Researcher: The target is VapC, an archaeal tRNA(fMet)-specific endonuclease, with this sequence: MIRMVEVLVDTSFIIAMANIPIKGMDRLEVKLGRVEFLIPDVVVKELERIAIDAGVKRAREARAALQLIYDARFRSKARMIDITKVSDTEGKSAKEGKVGSKVDDLIVGYAESAGCYVATLDREMIRRLRGRCAGIITLQDDTLTIA

The starting binder is a nanobody: EVQLVESGGGLVQAGDSLRLSCTASGRTLRTDFVAWFRQAPGKEREFVSVINAVADIIDYADSVRGRFSISADSAKNTVYLQMNSLKPEDTAVYYCAVGKLRDPSLVGIPEEYAHWGQGTQVTVSS

Where do they meet?

Modeller: On a mostly helical face of VapC. Numbering each chain sequentially, without an antibody scheme, the binder's CDR1 lies against target Glu48, Ile52 and Tyr70, and CDR2 against target Arg63, Leu66, Gln67 and Tyr70. CDR3 reaches target Asp41, Glu48, Tyr70, Arg75 and Met80. Every structure and outcome here is computed, reflecting how a model sees the interface and not a laboratory measurement.

Researcher: Each mutation is made in the binder, on the best design so far, the incumbent. Is S105T predicted to be good or bad for binding?

Modeller: Neither. Ser105 in CDR3 makes no lasting contact with the target, nor does threonine, so the added methyl group has nothing there to engage. The starting design stays the incumbent.

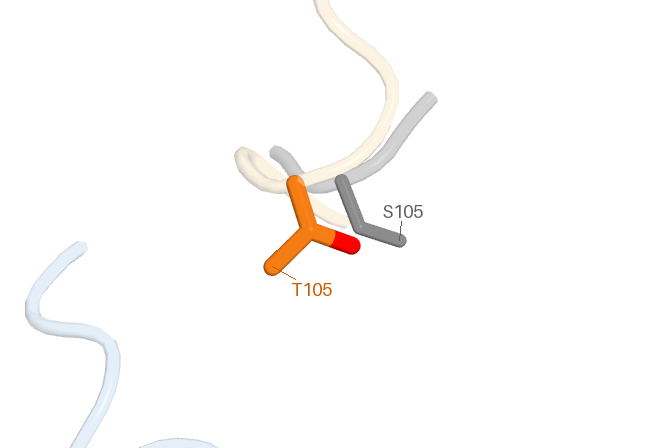
S105T, with no target residue near enough to draw; in these close-ups the old side chain is gray, the new one orange and target residues blue. Dashes in these pictures mark polar contacts in a single prediction; some don't hold up in repeat predictions, and the text doesn't count them.

Researcher: If the R30K variant were built, would it be expected to outbind the incumbent?

Modeller: Probably not; they'd be even. Arg30 in CDR1 rests against target Ile52, close to the like charge of target Arg63. Lysine only grazes Ile52 but is no longer close to Arg63, so a small loss and a small relief may cancel.

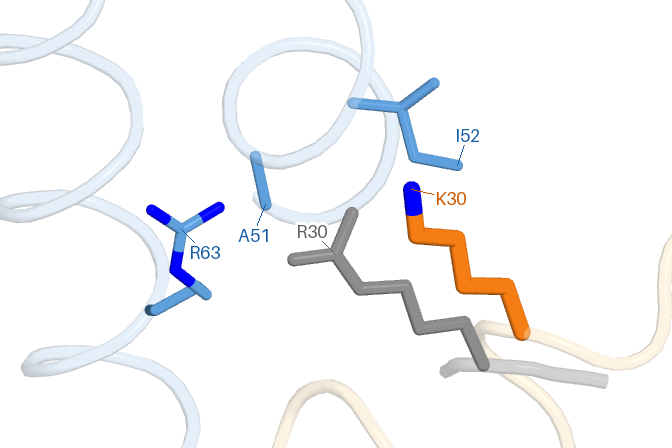
R30K with target Ala51, Ile52 and Arg63.

Researcher: Is the modelled interaction likely to be reinforced by R102A?

Modeller: No, likely undermined, and severely. Arg102 in CDR3 forms a salt bridge with target Asp41, lies against Met80 and hydrogen-bonds through its backbone to Arg75. Alanine has neither the charge nor the reach, and the model cannot place this variant reliably, which suggests that the arginine is an anchor.

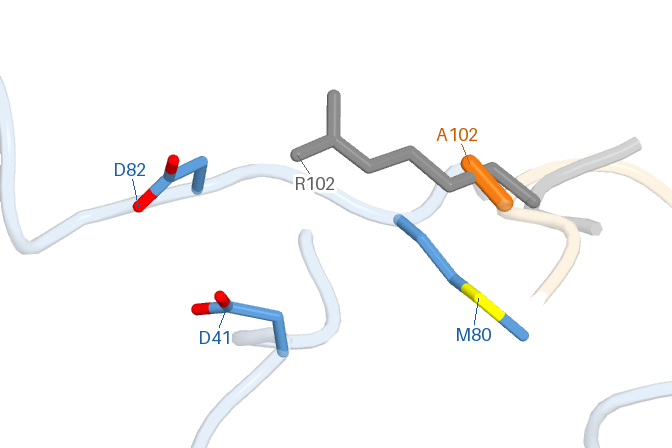
R102A with target Asp41, Met80 and Asp82.

Researcher: Good or bad for predicted binding: L106G?

Modeller: Good, by a wide margin. Neither leucine nor glycine at this CDR3 position keeps contact with the target, but the interface shifts elsewhere. Binder Val54 leaves target Arg63 for Glu48 and Ile52, and binder Ala55 settles against target Leu66. Binder Thr31 loses target Ile52, while binder Arg30 is no longer near the like charge of target Arg63.

Glycine allows backbone angles that leucine disfavors, so it may let CDR3 relax and the nanobody seat differently, though that is an inference. The L106G variant becomes the incumbent.

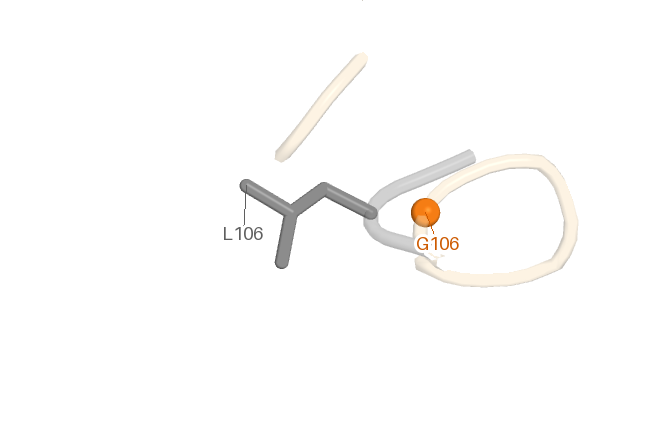
L106G, with no target residue near enough to draw.

Researcher: Suppose S105T were built on this incumbent. Would it be predicted to bind better?

Modeller: Probably not; the two would be level. Even beside Gly106, neither serine nor threonine engages the target, so Ser105 stays.

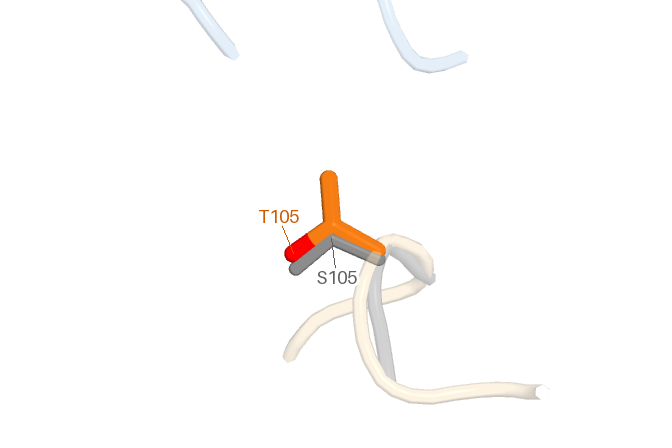
S105T, with no target residue within drawing range.

Researcher: Is R102P likely to strengthen the predicted interaction?

Modeller: No, likely to weaken it. In this incumbent, binder Arg102 has its salt bridge to target Asp41 and its backbone bond to Arg75, and it also hydrogen-bonds to the Met80 backbone and lies against Met80 and Ile81. Proline keeps the Arg75 bond and some contact with Met80, but its uncharged ring cannot replace the arginine's polar tip.

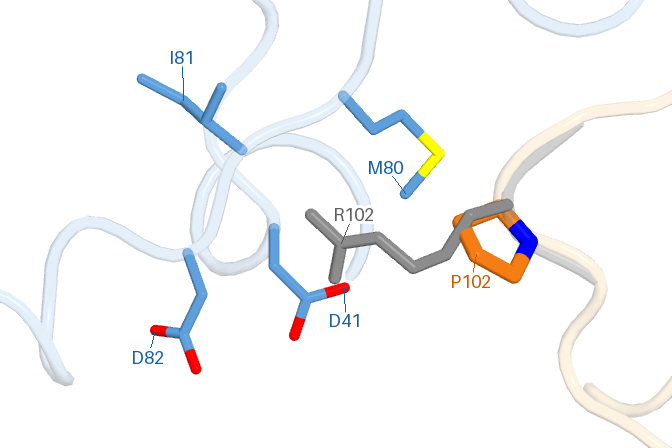
R102P with target Asp41, Met80, Ile81 and Asp82.

Researcher: Is R102G good or bad for modelled binding?

Modeller: Very bad. Of the arginine's contacts, only the backbone hydrogen bond to target Arg75 survives. Everything the side chain does at target Asp41, Met80 and Ile81 disappears, and glycine may also loosen the loop just where it has to grip.

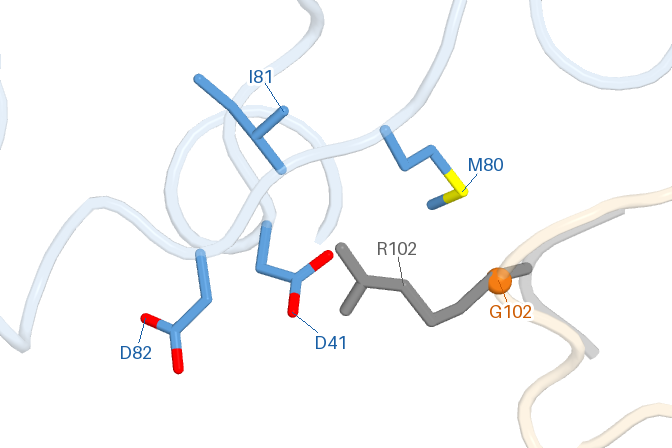
R102G with target Asp41, Met80, Ile81 and Asp82.

Researcher: Would R102A, built this time alongside Gly106, be expected to beat the incumbent?

Modeller: Probably not; it would fall short. The complex now holds a defined pose, and the penalty is milder than on the starting design. Still, alanine keeps only the backbone bond to target Arg75. Glycine has that same contact and fares worse, so the gap between them may reflect loop flexibility.

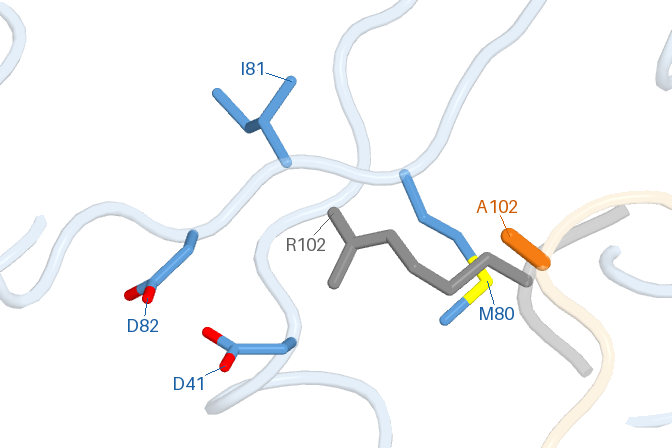
R102A with target Asp41, Met80, Ile81 and Asp82.

Researcher: Does A55K look likely to reinforce the computed interaction?

Modeller: No, likely to undermine it badly. Ala55 in CDR2 nestles against target Leu66, with its backbone hydrogen-bonded to Gln67. The lysine variant has no trustworthy pose, so its contacts are unknown. A long, charged side chain probably fits poorly where a methyl group meets a hydrophobic residue, and nearby target Arg63 could repel it.

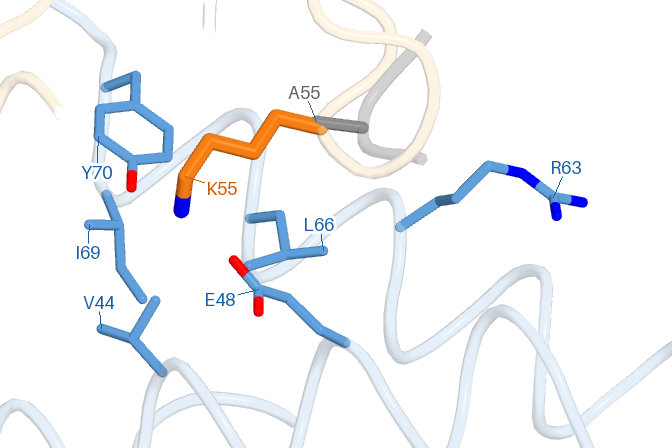
A55K laid onto the earlier design's pose, with target Val44, Glu48, Arg63, Leu66, Ile69 and Tyr70.

Researcher: And R30S, good or bad for predicted binding?

Modeller: Bad, and markedly so. Serine only brushes target Ile52, which Arg30 leans on. Binder Val54 slips from target Glu48 and Ile52 back to Arg63, and binder Arg102 loses its bond to the target Met80 backbone. New contacts from binder Thr31 to target Ile52 and binder Ala55 to target Tyr70 do not compensate.

Lysine also makes little contact with Ile52, yet is tolerated on the starting design. Length or positive charge may therefore matter more than that contact alone.

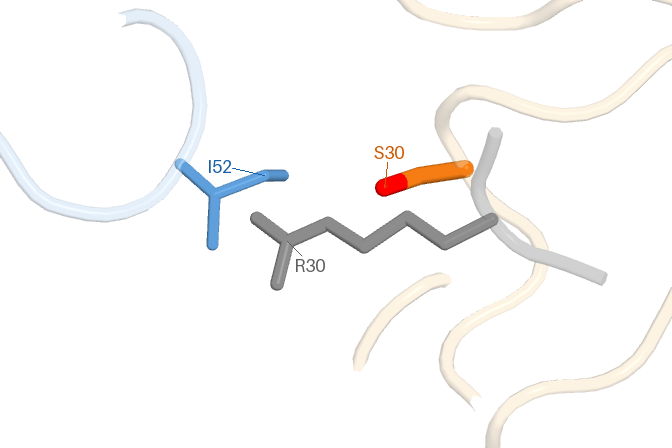
R30S with target Ile52.

Researcher: If T31D were built, would it be expected to bind better than the incumbent?

Modeller: Probably not; it would fall far short. Thr31 in CDR1 sits against target Glu48. Aspartate stays there but sets one negative charge beside another, and that repulsion is the likely cost. Binder Arg102 also loses touch with target Ile81.

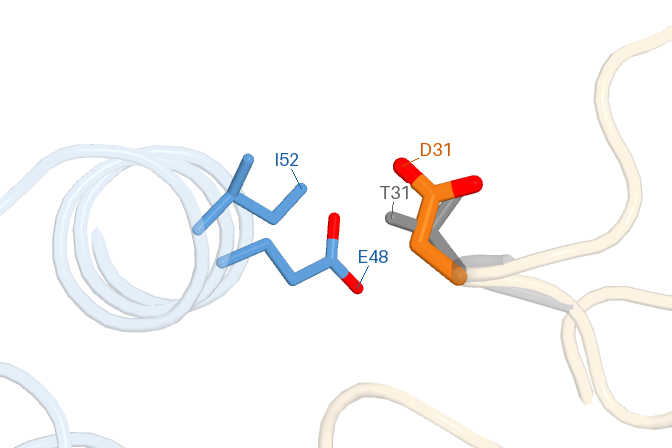
T31D with target Glu48 and Ile52.

Researcher: Is the modelled interaction likely to gain from R102L?

Modeller: No, it likely suffers. Leucine keeps the backbone bond to target Arg75 and offers a hydrophobic surface to Met80. It loses the Asp41 salt bridge, the bond to the Met80 backbone and the Ile81 contact. As with proline, nonpolar contact seems unable to stand in for arginine.

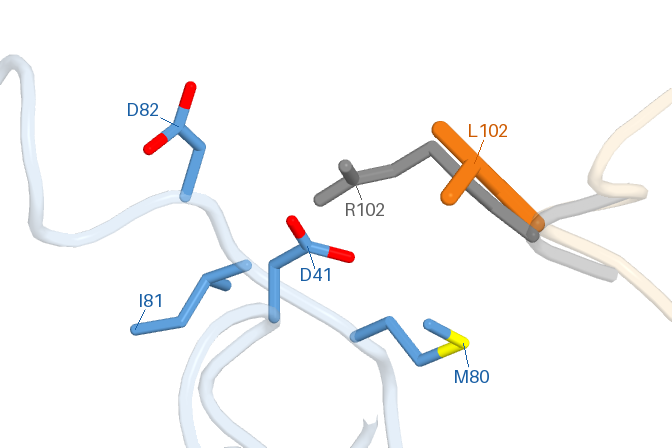
R102L with target Asp41, Met80, Ile81 and Asp82.

Researcher: Is T31Q predicted to help or hurt binding?

Modeller: It hurts, though less than aspartate. Glutamine keeps threonine's contact with target Glu48, adds a hydrogen bond to it and reaches target Ile52, so the contacts do not explain the decline. Perhaps the compact threonine fits better, while a longer chain pays more to be held still.

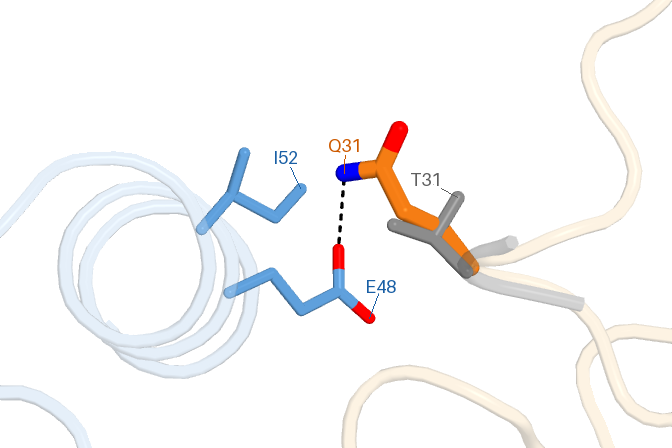
T31Q with target Glu48 and Ile52.

Researcher: Would an F33I variant be expected to outdo the incumbent at binding?

Modeller: Probably not; it would trail far behind. Phe33 in CDR1 lies against target Tyr70, and with isoleucine the model finds no dependable arrangement of the complex. Both residues are hydrophobic, so shape is the likely issue: a shorter, branched chain cannot offer the tyrosine a broad aromatic surface.

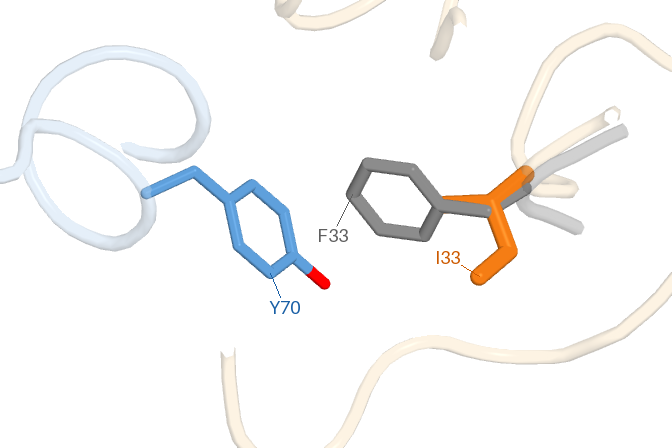
F33I with target Tyr70.

Researcher: Is R102F likely to reinforce the predicted interaction?

Modeller: No, likely to undermine it heavily, leaving the pose uncertain. Phenylalanine cannot reproduce the arginine's salt bridge to target Asp41 or its side-chain bond to the Met80 backbone. Since leucine does less harm, the rigid ring may also fit poorly in a space suited to a slender, flexible chain.

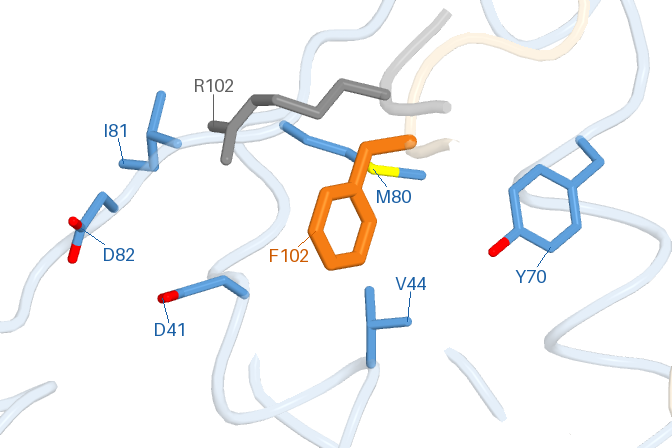
R102F with target Asp41, Val44, Tyr70, Met80, Ile81 and Asp82.

Researcher: Good or bad for computed binding: A55L?

Modeller: Very bad. Leucine touches target Leu66, Gln67 and Tyr70, but the backbone bond to Gln67 passes from binder position 55 to Val54. That valine leaves target Glu48 and Ile52 for Arg63, and binder Thr31 replaces Arg30 against target Ile52. The extra bulk seems to push the nanobody back toward its starting arrangement. Together with the lysine result, this suggests that position 55 needs to be small.

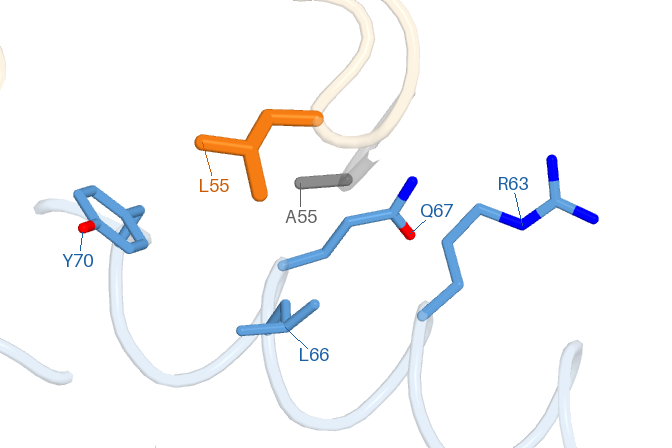
A55L with target Arg63, Leu66, Gln67 and Tyr70.

Researcher: Assuming V54W were built, would it be predicted to beat the incumbent?

Modeller: Probably not; it would fall well short. Val54 in CDR2 fits against target Glu48 and Ile52, whereas the tryptophan variant cannot be positioned with confidence. The large indole plausibly finds too little room against that helix.

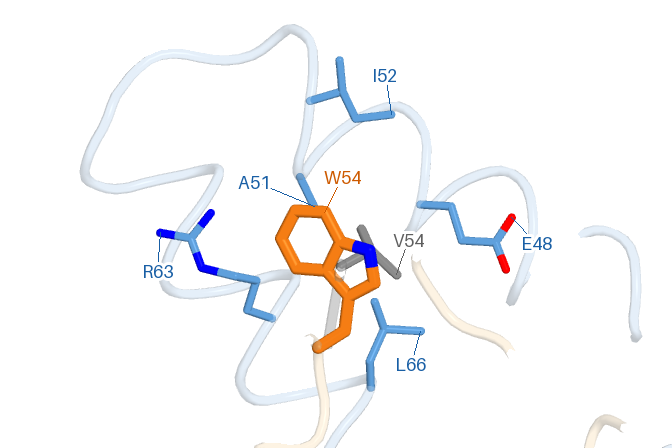
V54W with target Glu48, Ala51, Ile52, Arg63 and Leu66.

Researcher: Is the modelled interaction likely to be reinforced by N52Y?

Modeller: Yes, likely reinforced, and greatly. The binder's Asn52 in CDR2 has no stable contact with the target. Tyrosine reaches across, hydrogen-bonding to target Glu48 and resting against target Tyr70. A ring tipped with a hydroxyl suits a gap bordered by an aromatic residue and a carboxylate.

Elsewhere, binder Asp56 gains a salt bridge with target Arg63, and binder Leu101 a backbone hydrogen bond to target Tyr70. Binder Arg102 gives up its Ile81 contact and its bond to the Met80 backbone, but keeps the salt bridge to target Asp41. This variant becomes the incumbent.

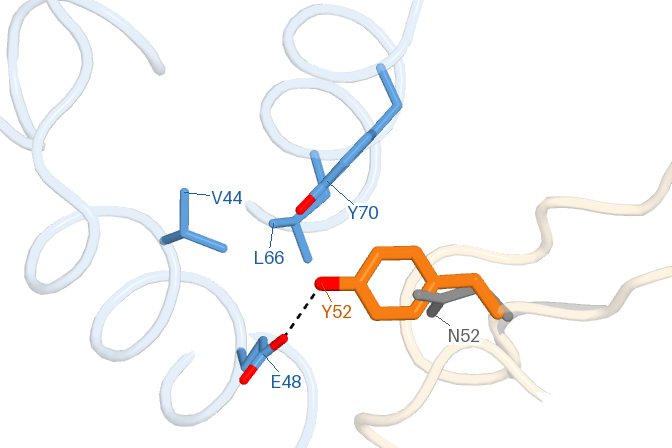
N52Y with target Val44, Glu48, Leu66 and Tyr70.

Researcher: Which design comes out best overall?

Modeller: The one carrying L106G and N52Y. It has a confidently modelled interface and is predicted to bind far better than the starting nanobody. Its sequence is: EVQLVESGGGLVQAGDSLRLSCTASGRTLRTDFVAWFRQAPGKEREFVSVIYAVADIIDYADSVRGRFSISADSAKNTVYLQMNSLKPEDTAVYYCAVGKLRDPSGVGIPEEYAHWGQGTQVTVSS

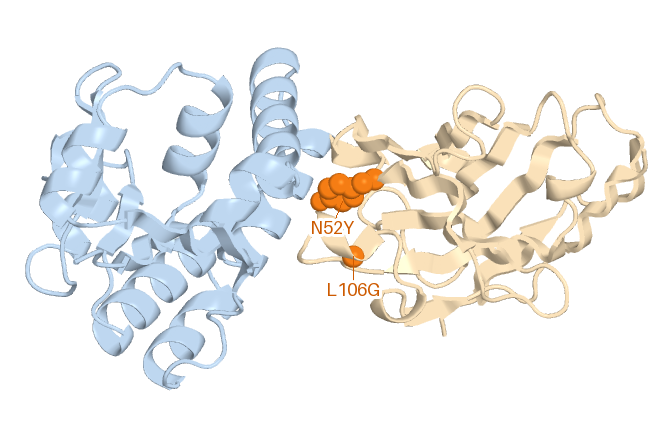
The whole final complex, with the target pale blue, the binder pale orange and the side chains that differ from the start as orange spheres.

Researcher: So what does this target want from a binder?

Modeller: The predictions favor surrounding target Tyr70 with aromatic and nonpolar side chains, here binder Phe33, Tyr52, Ile57 and Pro104. Tyr52 also supplies a hydrogen bond to target Glu48. They favor matched charges too: binder Arg102 with target Asp41, binder Asp103 with target Arg75, and binder Asp56 with target Arg63. Only Arg102 among those is tested by mutation, and every replacement tried lowers predicted binding.

Close to the helices, compact residues are preferred: binder Thr31 at target Glu48, Val54 at target Glu48 and Ile52, and Ala55 at target Leu66. Binder position 30 appears to want a long, positive side chain. Away from direct contact, glycine is favored over leucine at binder position 106, while serine and threonine do equally well at 105.

The predictions argue against a negative charge beside target Glu48, extra bulk at binder position 54 or 55, and removing the ring at 33 or the arginine at 102. As T31Q and A55L show, a side chain that touches more of the target does not necessarily improve predicted binding.